Q: The target is a TRASH domain-containing protein from Bacillota: MKLQEVDSSTSYHSGYGAGSGEVIREEYKCPCGNGKVIYEKDDIPGFKETNIYSTCKECDEKFEFGRGTAKEKK

The starting nanobody, numbered sequentially like the target, is: QVQLVESGGGSVQPGESLRLSCQASGRLSDIRTVAWYRQAPGKQRELVARINRELITLYGDSAWGRFTISRDNTRNTVYLQMTSLNVEDTAVYYCNGRKKLSPDSEFFRPYWGRGTQVTVSS

A model of the two together, with the target as the first chain:
């Protein structure tokens, strides 16, 4: 299913050590409507990871998430 | 499911040192990035330090020069060595780990520990 995007931003993450970089963050309404699904892509040297999770525990247990998408588990 | 358990918190005086530990329930080598965050009452959670599987580190402004993050995969533990502590370091310290959703996934999911309290007071 396609999720409704409710916010997006890009922030600059500065720090000491590996260096600094950008973090792209997108927020979507979760399937039950009571929380959000967070897509967060880190573009920081040594820490280039794309994270996906829900702030709604029930949806996090019921669905697998992609960028702006959700699929029921099992 | 990953569980992260922090320990080593406590009360110390300014100028003293403290070492925090974060132990993973599974294999730590399966967790790409481990981080320490902290949150003082009335403040937003802030990054203290992070370390990846290749032992590359990144420190927040408040930790640079005083704190050291390290990672021991054989003991399934990540450490935060804190030195020259001051009252502004009083906070709950949280361990955070990021693990792939599955071996074939391009996406990671964060896991958080329960936190450990550090109090610096004279």
């Amino acid at each position: 299913m396609k999720l409704q995007e409710v916010d997006s931003s890009t922030s600059y993450h500065s720090g000491y050590g590996a260096g600094s970089g950008e973090v792209i963050r997108e927020e979507y309404k979760c399937p039950c409507g009571n929380g959000k699904v967070i897509y967060e892509k880190d573009d920081i040297p040594g820490f280039k990871e794309t994270n996906i999770y829900s702030t709604c525990k029930e949806c996090d247990e019921k669905f697998e998430f992609g960028r702006g998408t959700a699929k029921e588990k099992k | 499911q990953v569980q992260l358990v922090e320990s080593g918190g406590g009360s110390v005086q300014p100028g003293e040192s403290l070492r925090l530990s974060c132990q993973a329930s599974g294999r730590l080598s399966d967790i790409r990035t481990v981080a320490w965050y902290r949150q003082a009452p009335g403040k937003q959670r802030e990054l203290v330090a992070r370390i990846n599987r290749e032992l590359i580190t990144l420190y927040g402004d408040s930790a640079w020069g005083r704190f050291t993050i390290s990672r021991d995969n054989t003991r399934n533990t990540v450490y935060l060595q804190m030195t020259s502590l001051n009252v502004e370091d009083t906070a709950v310290y949280y361990c955070n780990g990021r693990k792939k959703l599955s071996p074939d996934s391009e996406f990671f999911r964060p896991y958080w520990g329960r936190g450990t309290q550090v109090t610096v007071s004279s």

A: All structures and binding effects here come from computation, not measurement.

Q: Say whether the binder edits R50→M and Y59→V together raise binding.

A: They don't; predicted binding is about flat. In CDR2, M50 still rests against target F47 but gives up the salt bridge to target D42, so that bridge seems dispensable. V59 keeps the backbone hydrogen bond to target Y16, which needs no particular side chain. The starting design stays.

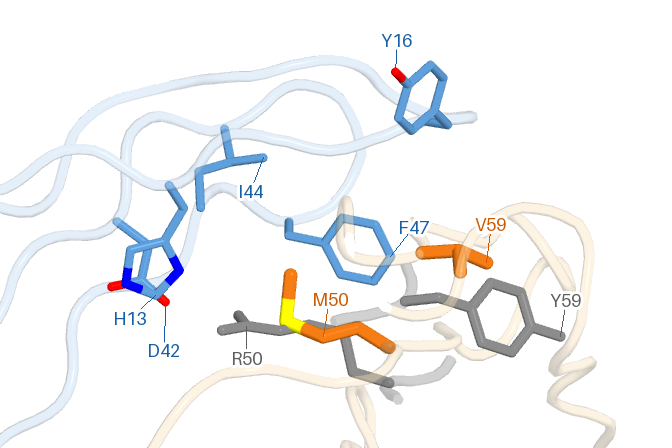
R50→M and Y59→V near target Y16, D42 and F47, with old side chains gray, new ones orange and target residues blue. Here and below, any dashes link polar atoms that lie close in one sampled model; a bond that most other predictions lack is treated as absent in the text.

Q: Does the F107→I mutant outperform the starting design?

A: No, it is predicted to underperform. In CDR3, the phenylalanine covers target T50, I52 and G66, while the smaller isoleucine reaches only I52. Binder R98 also stops packing against target E49. The thinner contact may explain the drop in this setting.

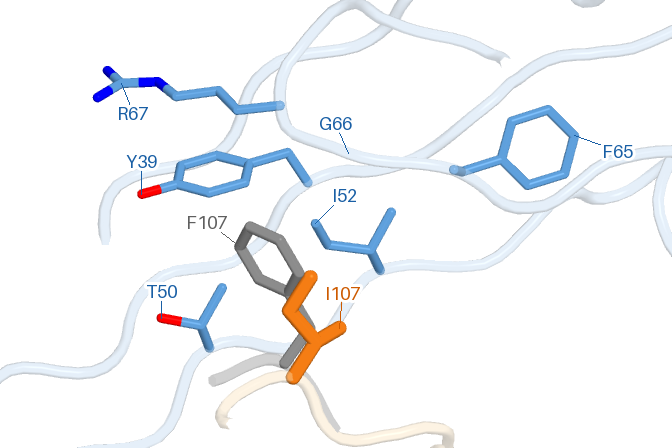
F107→I beside target T50, I52 and G66.

Q: Does R109→L make the binder hold the target better?

A: No, predicted binding is far worse, and no reliable pose emerges. R109 in CDR3 forms a salt bridge with target D60. Leucine cannot pair with a carboxylate, which suggests that positive charge matters here.

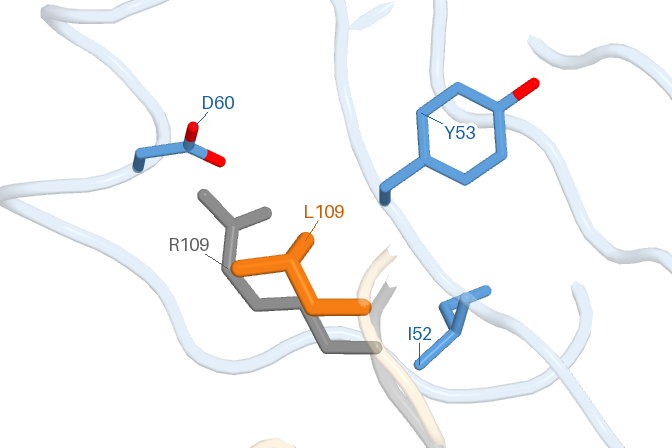
R109→L near target Y53 and D60.

Q: In which direction do R50→L, Y59→M and P110→I push binding?

A: Sharply downward in the prediction, with no dependable placement on the target. The original residues contact target D42 and F47, Y16, and Y53, respectively. Positions 50 and 59 tolerate other replacements, so suspicion falls on losing the proline, whose ring may brace CDR3, but that edit isn't isolated.

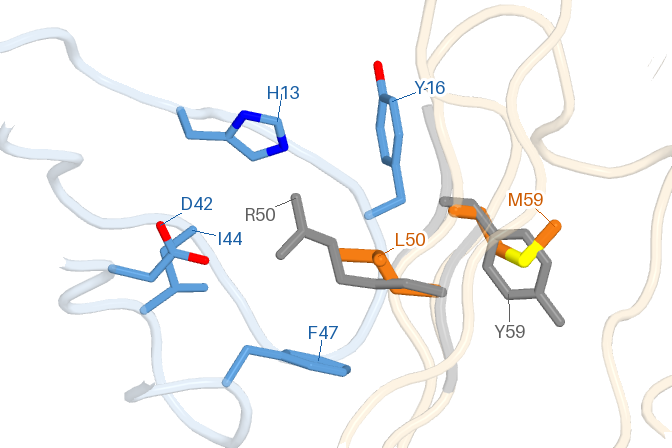
R50→L and Y59→M overlaid on the earlier pose, near target Y16, D42 and F47.

Q: If a mutant with T57→I and F107→L were built, would it beat the starting design?

A: Probably not; they are predicted to be even. I57 in CDR2 preserves the backbone hydrogen bond to target A18. L107 loses target G66 but holds both T50 and I52, so an aromatic ring seems optional there. Neither edit is kept.

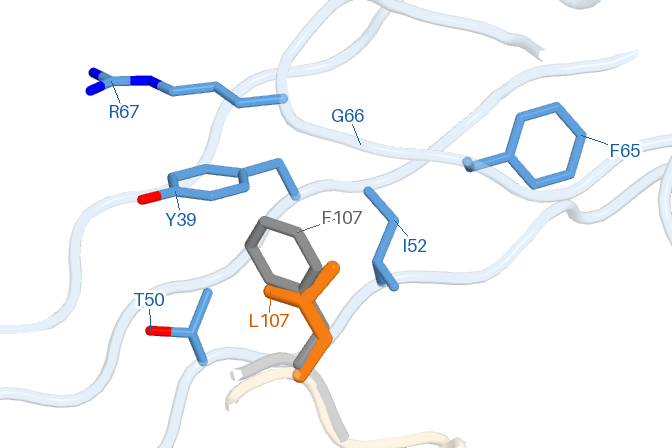
F107→L beside target T50, I52 and G66.

Q: Say whether Y59→F, R98→K and F107→L raise binding.

A: They don't; they lower predicted binding. F59 adds packing on target Y16, and L107 again holds target T50 and I52. R98 in CDR3 forms salt bridges with target E40, D42 and E49, whereas lysine bridges only to D42. That may contribute, though the three edits can't be separated.

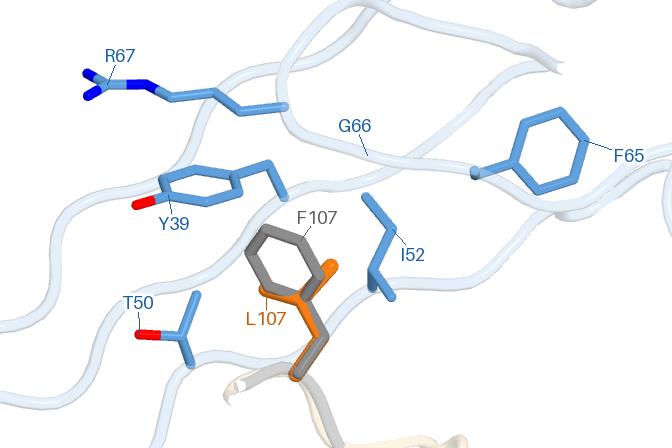
F107→L near target T50, I52 and F65.

Q: Does a mutant with T57→K, L58→G and R98→S outperform the starting design?

A: No, it is expected to underperform, and the pose moves. S98 trades the salt bridges for hydrogen bonds to target N51 and the I52 backbone. Glycine removes the leucine's packing on target H13, G15 and F47, and both CDR2 backbone bonds, to target Y16 and A18, disappear. Losing that loop's grip is a plausible cause.

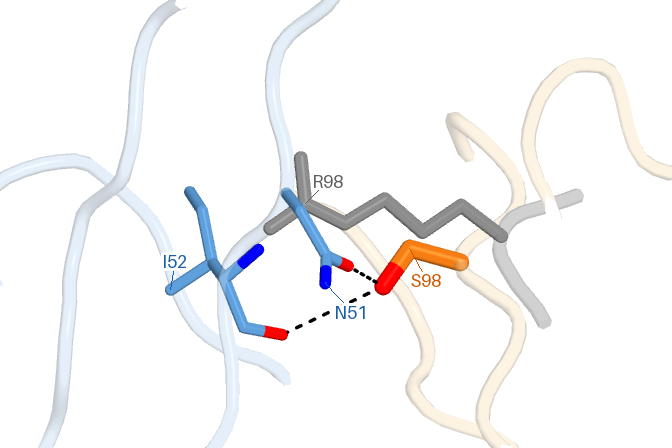
R98→S near target N51 and I52, with the earlier binder overlaid on the mutant's pose.

Q: Does L101→R improve binding?

A: Yes, predicted binding goes up. The CDR3 leucine only grazes target F65. Arginine packs against it, forms a salt bridge with target D60, and hydrogen-bonds to the backbones of target I52 and D60. Its long stem and charged tip seem to suit this spot, despite the like charge of target K73 nearby. This becomes the best design so far.

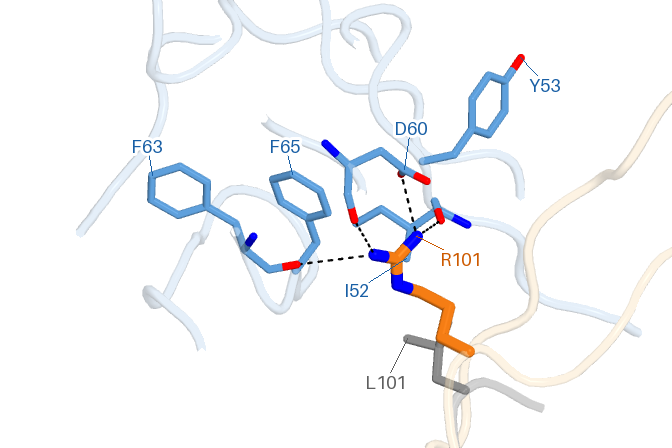
L101→R among target I52, D60 and F65.

Q: Which way do L58→G, R98→H and F108→E push binding?

A: Steeply downward in the prediction, leaving no trustworthy pose. Binder F108 packs against target E49 and N51 while its backbone pairs with T50 and I52. Glutamate there would bring negative charge toward an acidic patch just as R98's charge goes. Stripping away L58's side chain could add to the damage.

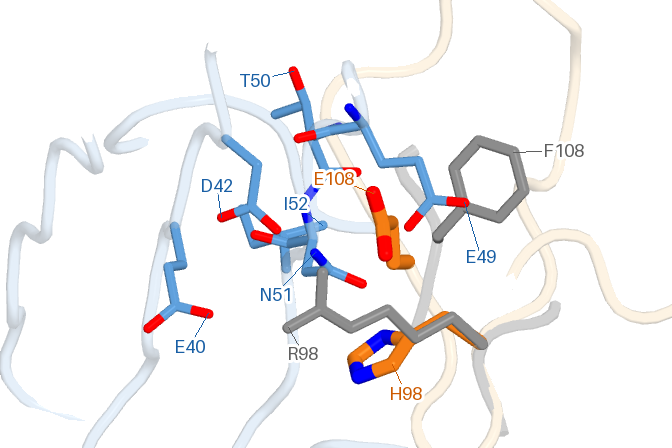
R98→H and F108→E overlaid on the earlier pose, near target E40, D42, E49 and N51.

Q: If built, would a mutant with I56→L and L58→Y beat the best design so far?

A: Probably not; it is predicted to fall far short. In CDR2, position 56 moves from target A18 to F47, and Y58 keeps target G15 and F47 but also loses A18. The original shapes may fit this glycine-rich loop better, though such small contact changes hardly explain so large a drop.

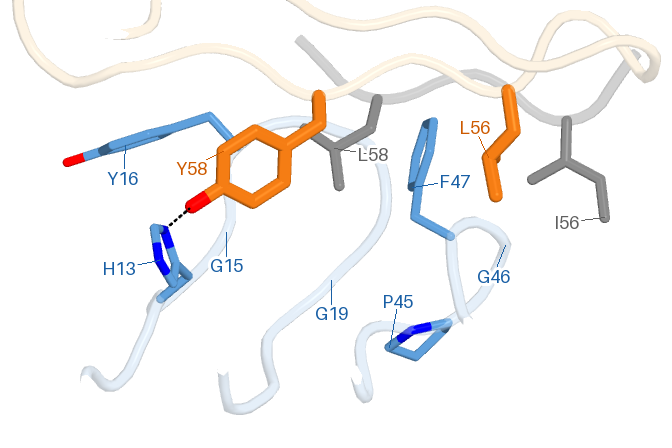
I56→L and L58→Y near target G15, Y16 and F47.

Q: Say whether I56→L with R101→P raises binding.

A: It doesn't; predicted binding falls a long way, and the binder repositions. Proline has neither charge nor a hydrogen-bond donor, and it lies against target E64 in place of the arginine's links to I52, D60 and F65. L56 again swaps target A18 for F47, so either edit may contribute.

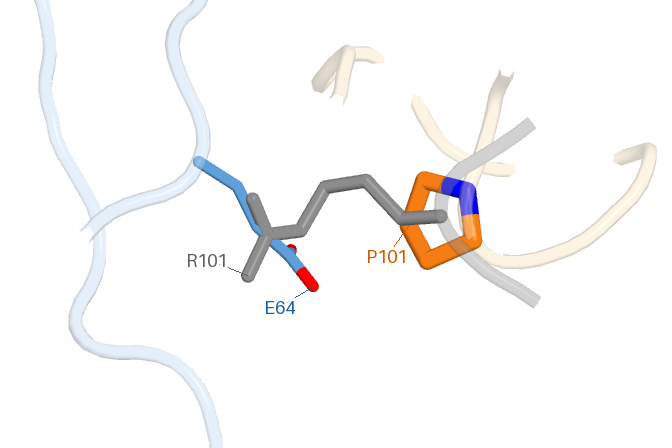
R101→P beside target E64, with the earlier binder overlaid on the mutant's pose.

Q: Does a mutant with I56→M, R101→Y and F108→Y outperform the best design so far?

A: No, it underperforms badly in the prediction. Y108 keeps the phenylalanine's contacts, and M56 moves from target A18 to G46. Y101 still hydrogen-bonds to the target I52 backbone but loses D60 and F65. The missing salt bridge is a likely contributor.

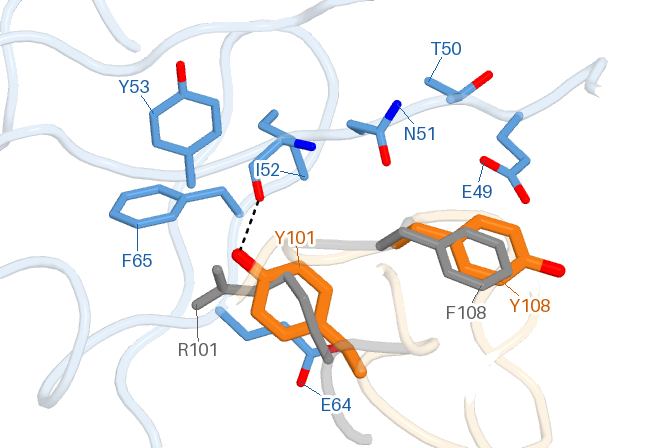
R101→Y and F108→Y near target E49, N51, I52 and E64.

Q: Do T57→W and F107→I make the binder hold the target better?

A: Yes, predicted binding rises. W57 keeps the backbone bond to target A18 and lays its broad ring against Y16 and G17. I107 now touches both target T50 and I52, and binder R109 gains packing on target Y53. Since F107→I alone hurts the starting design, tryptophan is the likelier source of the gain, but the background differs too. Both edits carry forward.

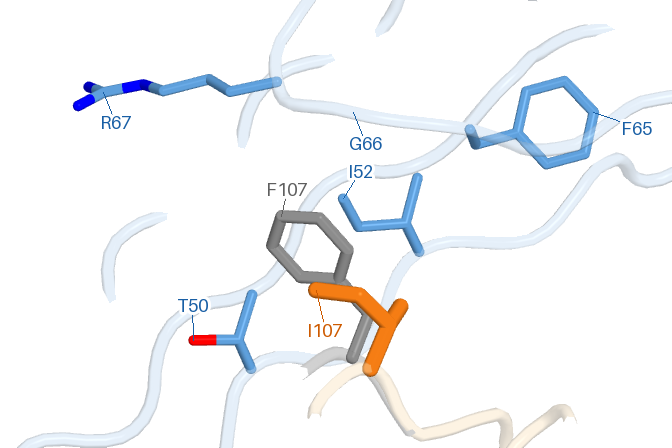
F107→I near target T50, I52 and F65.

Q: In which direction do R32→E, R98→N and F108→Y push binding?

A: Upward, as predicted, and all three are kept. E32 in CDR1 loses the salt bridge to target E49 but still packs there. N98 replaces three salt bridges with a hydrogen bond to that same E49, while Y108 preserves the existing contacts. Binder T33 gains a backbone bond to target E49, and binder R109 and P110 engage target N51. A closer fit may outweigh the lost charge pairs, so R98 is evidently replaceable, though no single edit can claim the gain.

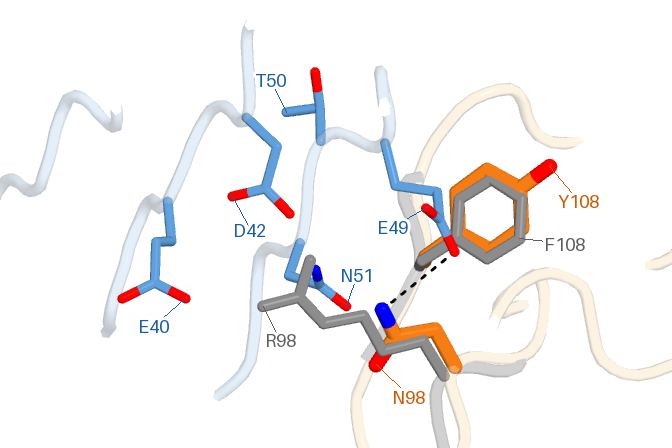
R98→N and F108→Y near target E40, D42, E49 and N51.

Q: If built, would a mutant with W57→L and L58→A beat the best design so far?

A: Probably not; it is predicted to fall far short, without a credible pose. Binder W57 and L58 together cover target G15, Y16 and G17. Shrinking both presumably leaves too little surface against that loop.

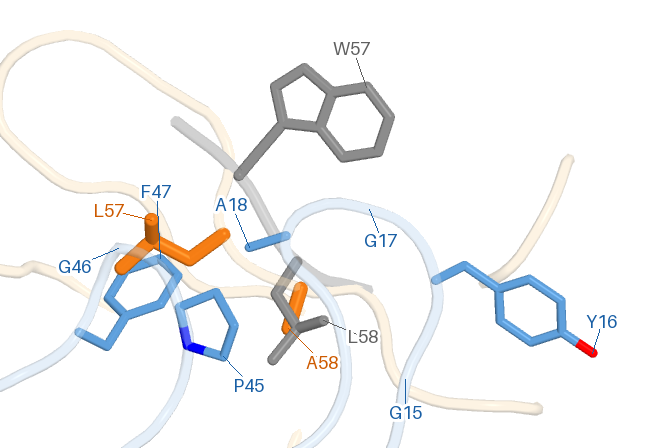
W57→L and L58→A overlaid on the earlier pose, near target G15, Y16 and G17.

Q: Say whether N52→Y raises binding.

A: It doesn't; predicted binding drops steeply, and the pose becomes uncertain. N52 in CDR2 hydrogen-bonds to the backbone of target G46 and nestles against F47. Tyrosine is probably too bulky to reproduce that short-range fit.

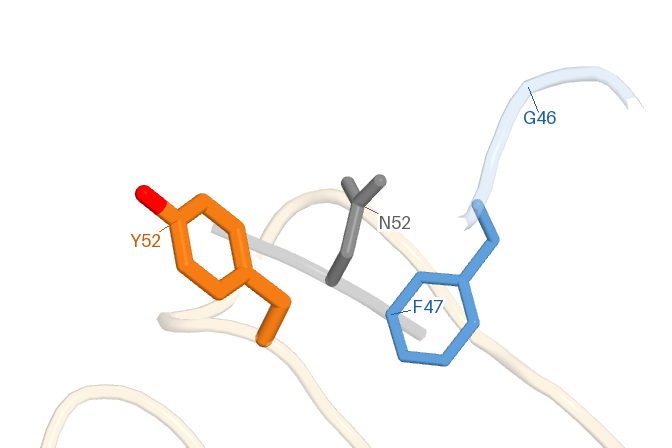
N52→Y beside target G46 and F47.

Q: Does the R53→S mutant outperform the best design so far?

A: No, its predicted binding is much weaker. Neither side chain at this CDR2 position touches the target consistently, yet the pose changes, and binder E32 and T33 lose contacts with target E49 and F47. Direct contacts don't explain it; the arginine might support the loop or supply useful long-range charge.

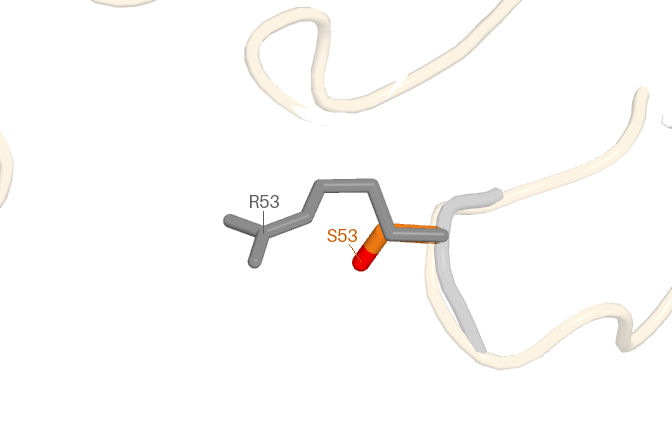
R53→S, with the earlier binder overlaid on the mutant's pose and no target residue close enough to draw.

Q: Do E32→S and R101→M improve binding?

A: No, predicted binding is far worse, and the binder shifts. S32 loses touch with target E49. Methionine has length but no charge, and it merely brushes target E64, giving up I52, D60 and F65. This again points toward arginine at 101, although each replacement of it comes with other edits.

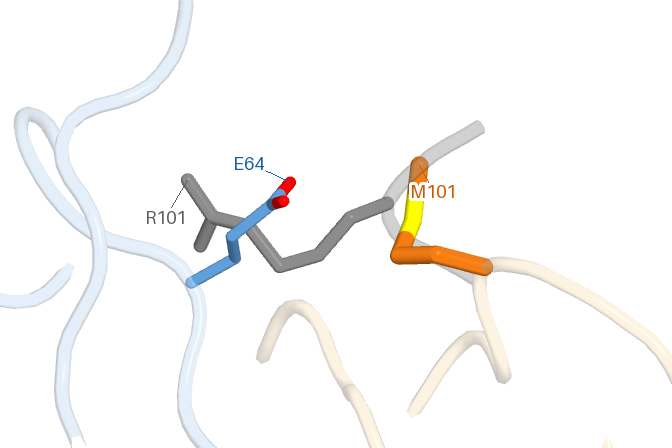
R101→M near target E64, with the earlier binder overlaid on the mutant's pose.

Q: Which way do E32→L and L58→F push binding?

A: Far downward in the prediction, with an altered pose. L32 makes no lasting contact, and binder T33 loses its hydrogen bonds to target E49. F58 leaves target G15 and Y16 for V23, I44 and F47. The ring finds hydrophobic partners, but apparently at the expense of the original fit.

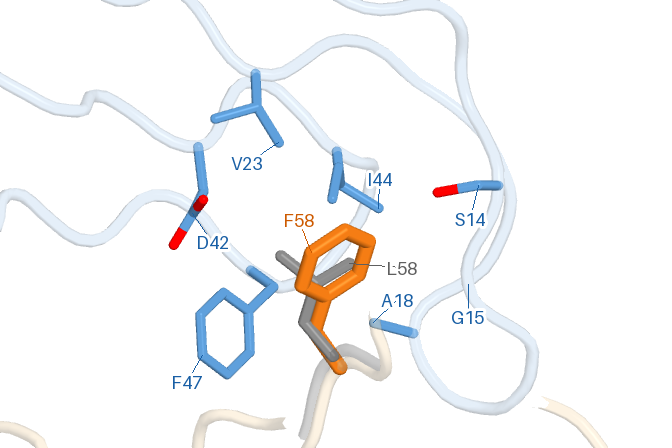
L58→F near target V23, I44 and F47, with the earlier binder overlaid on the mutant's pose.

Q: Which design is best overall?

A: The one combining R32→E, T57→W, R98→N, L101→R, F107→I and F108→Y. Its predicted binding is far better than the start's, and its modelled interface is confident: QVQLVESGGGSVQPGESLRLSCQASGRLSDIETVAWYRQAPGKQRELVARINRELIWLYGDSAWGRFTISRDNTRNTVYLQMTSLNVEDTAVYYCNGNKKRSPDSEIYRPYWGRGTQVTVSS

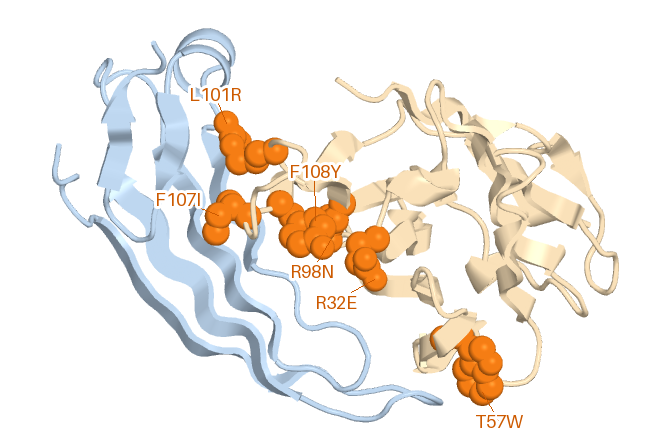
The final complex, with the target pale blue, the binder pale orange and the side chains changed from the start as orange spheres.

Q: What does this target want from a binder?

A: The predictions favor arginines at binder 101 and 109, both pairing with target D60. Alongside them, they favor a hydrophobic residue at 107, an aromatic at 108 whose backbone pairs with target T50 and I52, and proline at 110 against target N51 and Y53. Around target E49, hydrogen bonds from binder T33 and N98, with E32 packed beside it, can serve in place of salt bridges.

In CDR2, they favor compact N52 against target G46 and F47, isoleucine at 56, and W57 and L58 covering the target loop at G15 to G17, secured by backbone bonds from binder 57 and 59.

They disfavor removing the charge at binder 101 or 109, adding bulk at 52, and replacing R53 with serine, despite its lack of steady contact. Shrinking or enlarging L58 and placing an acid at 108 also look risky, though that evidence comes only from combined edits.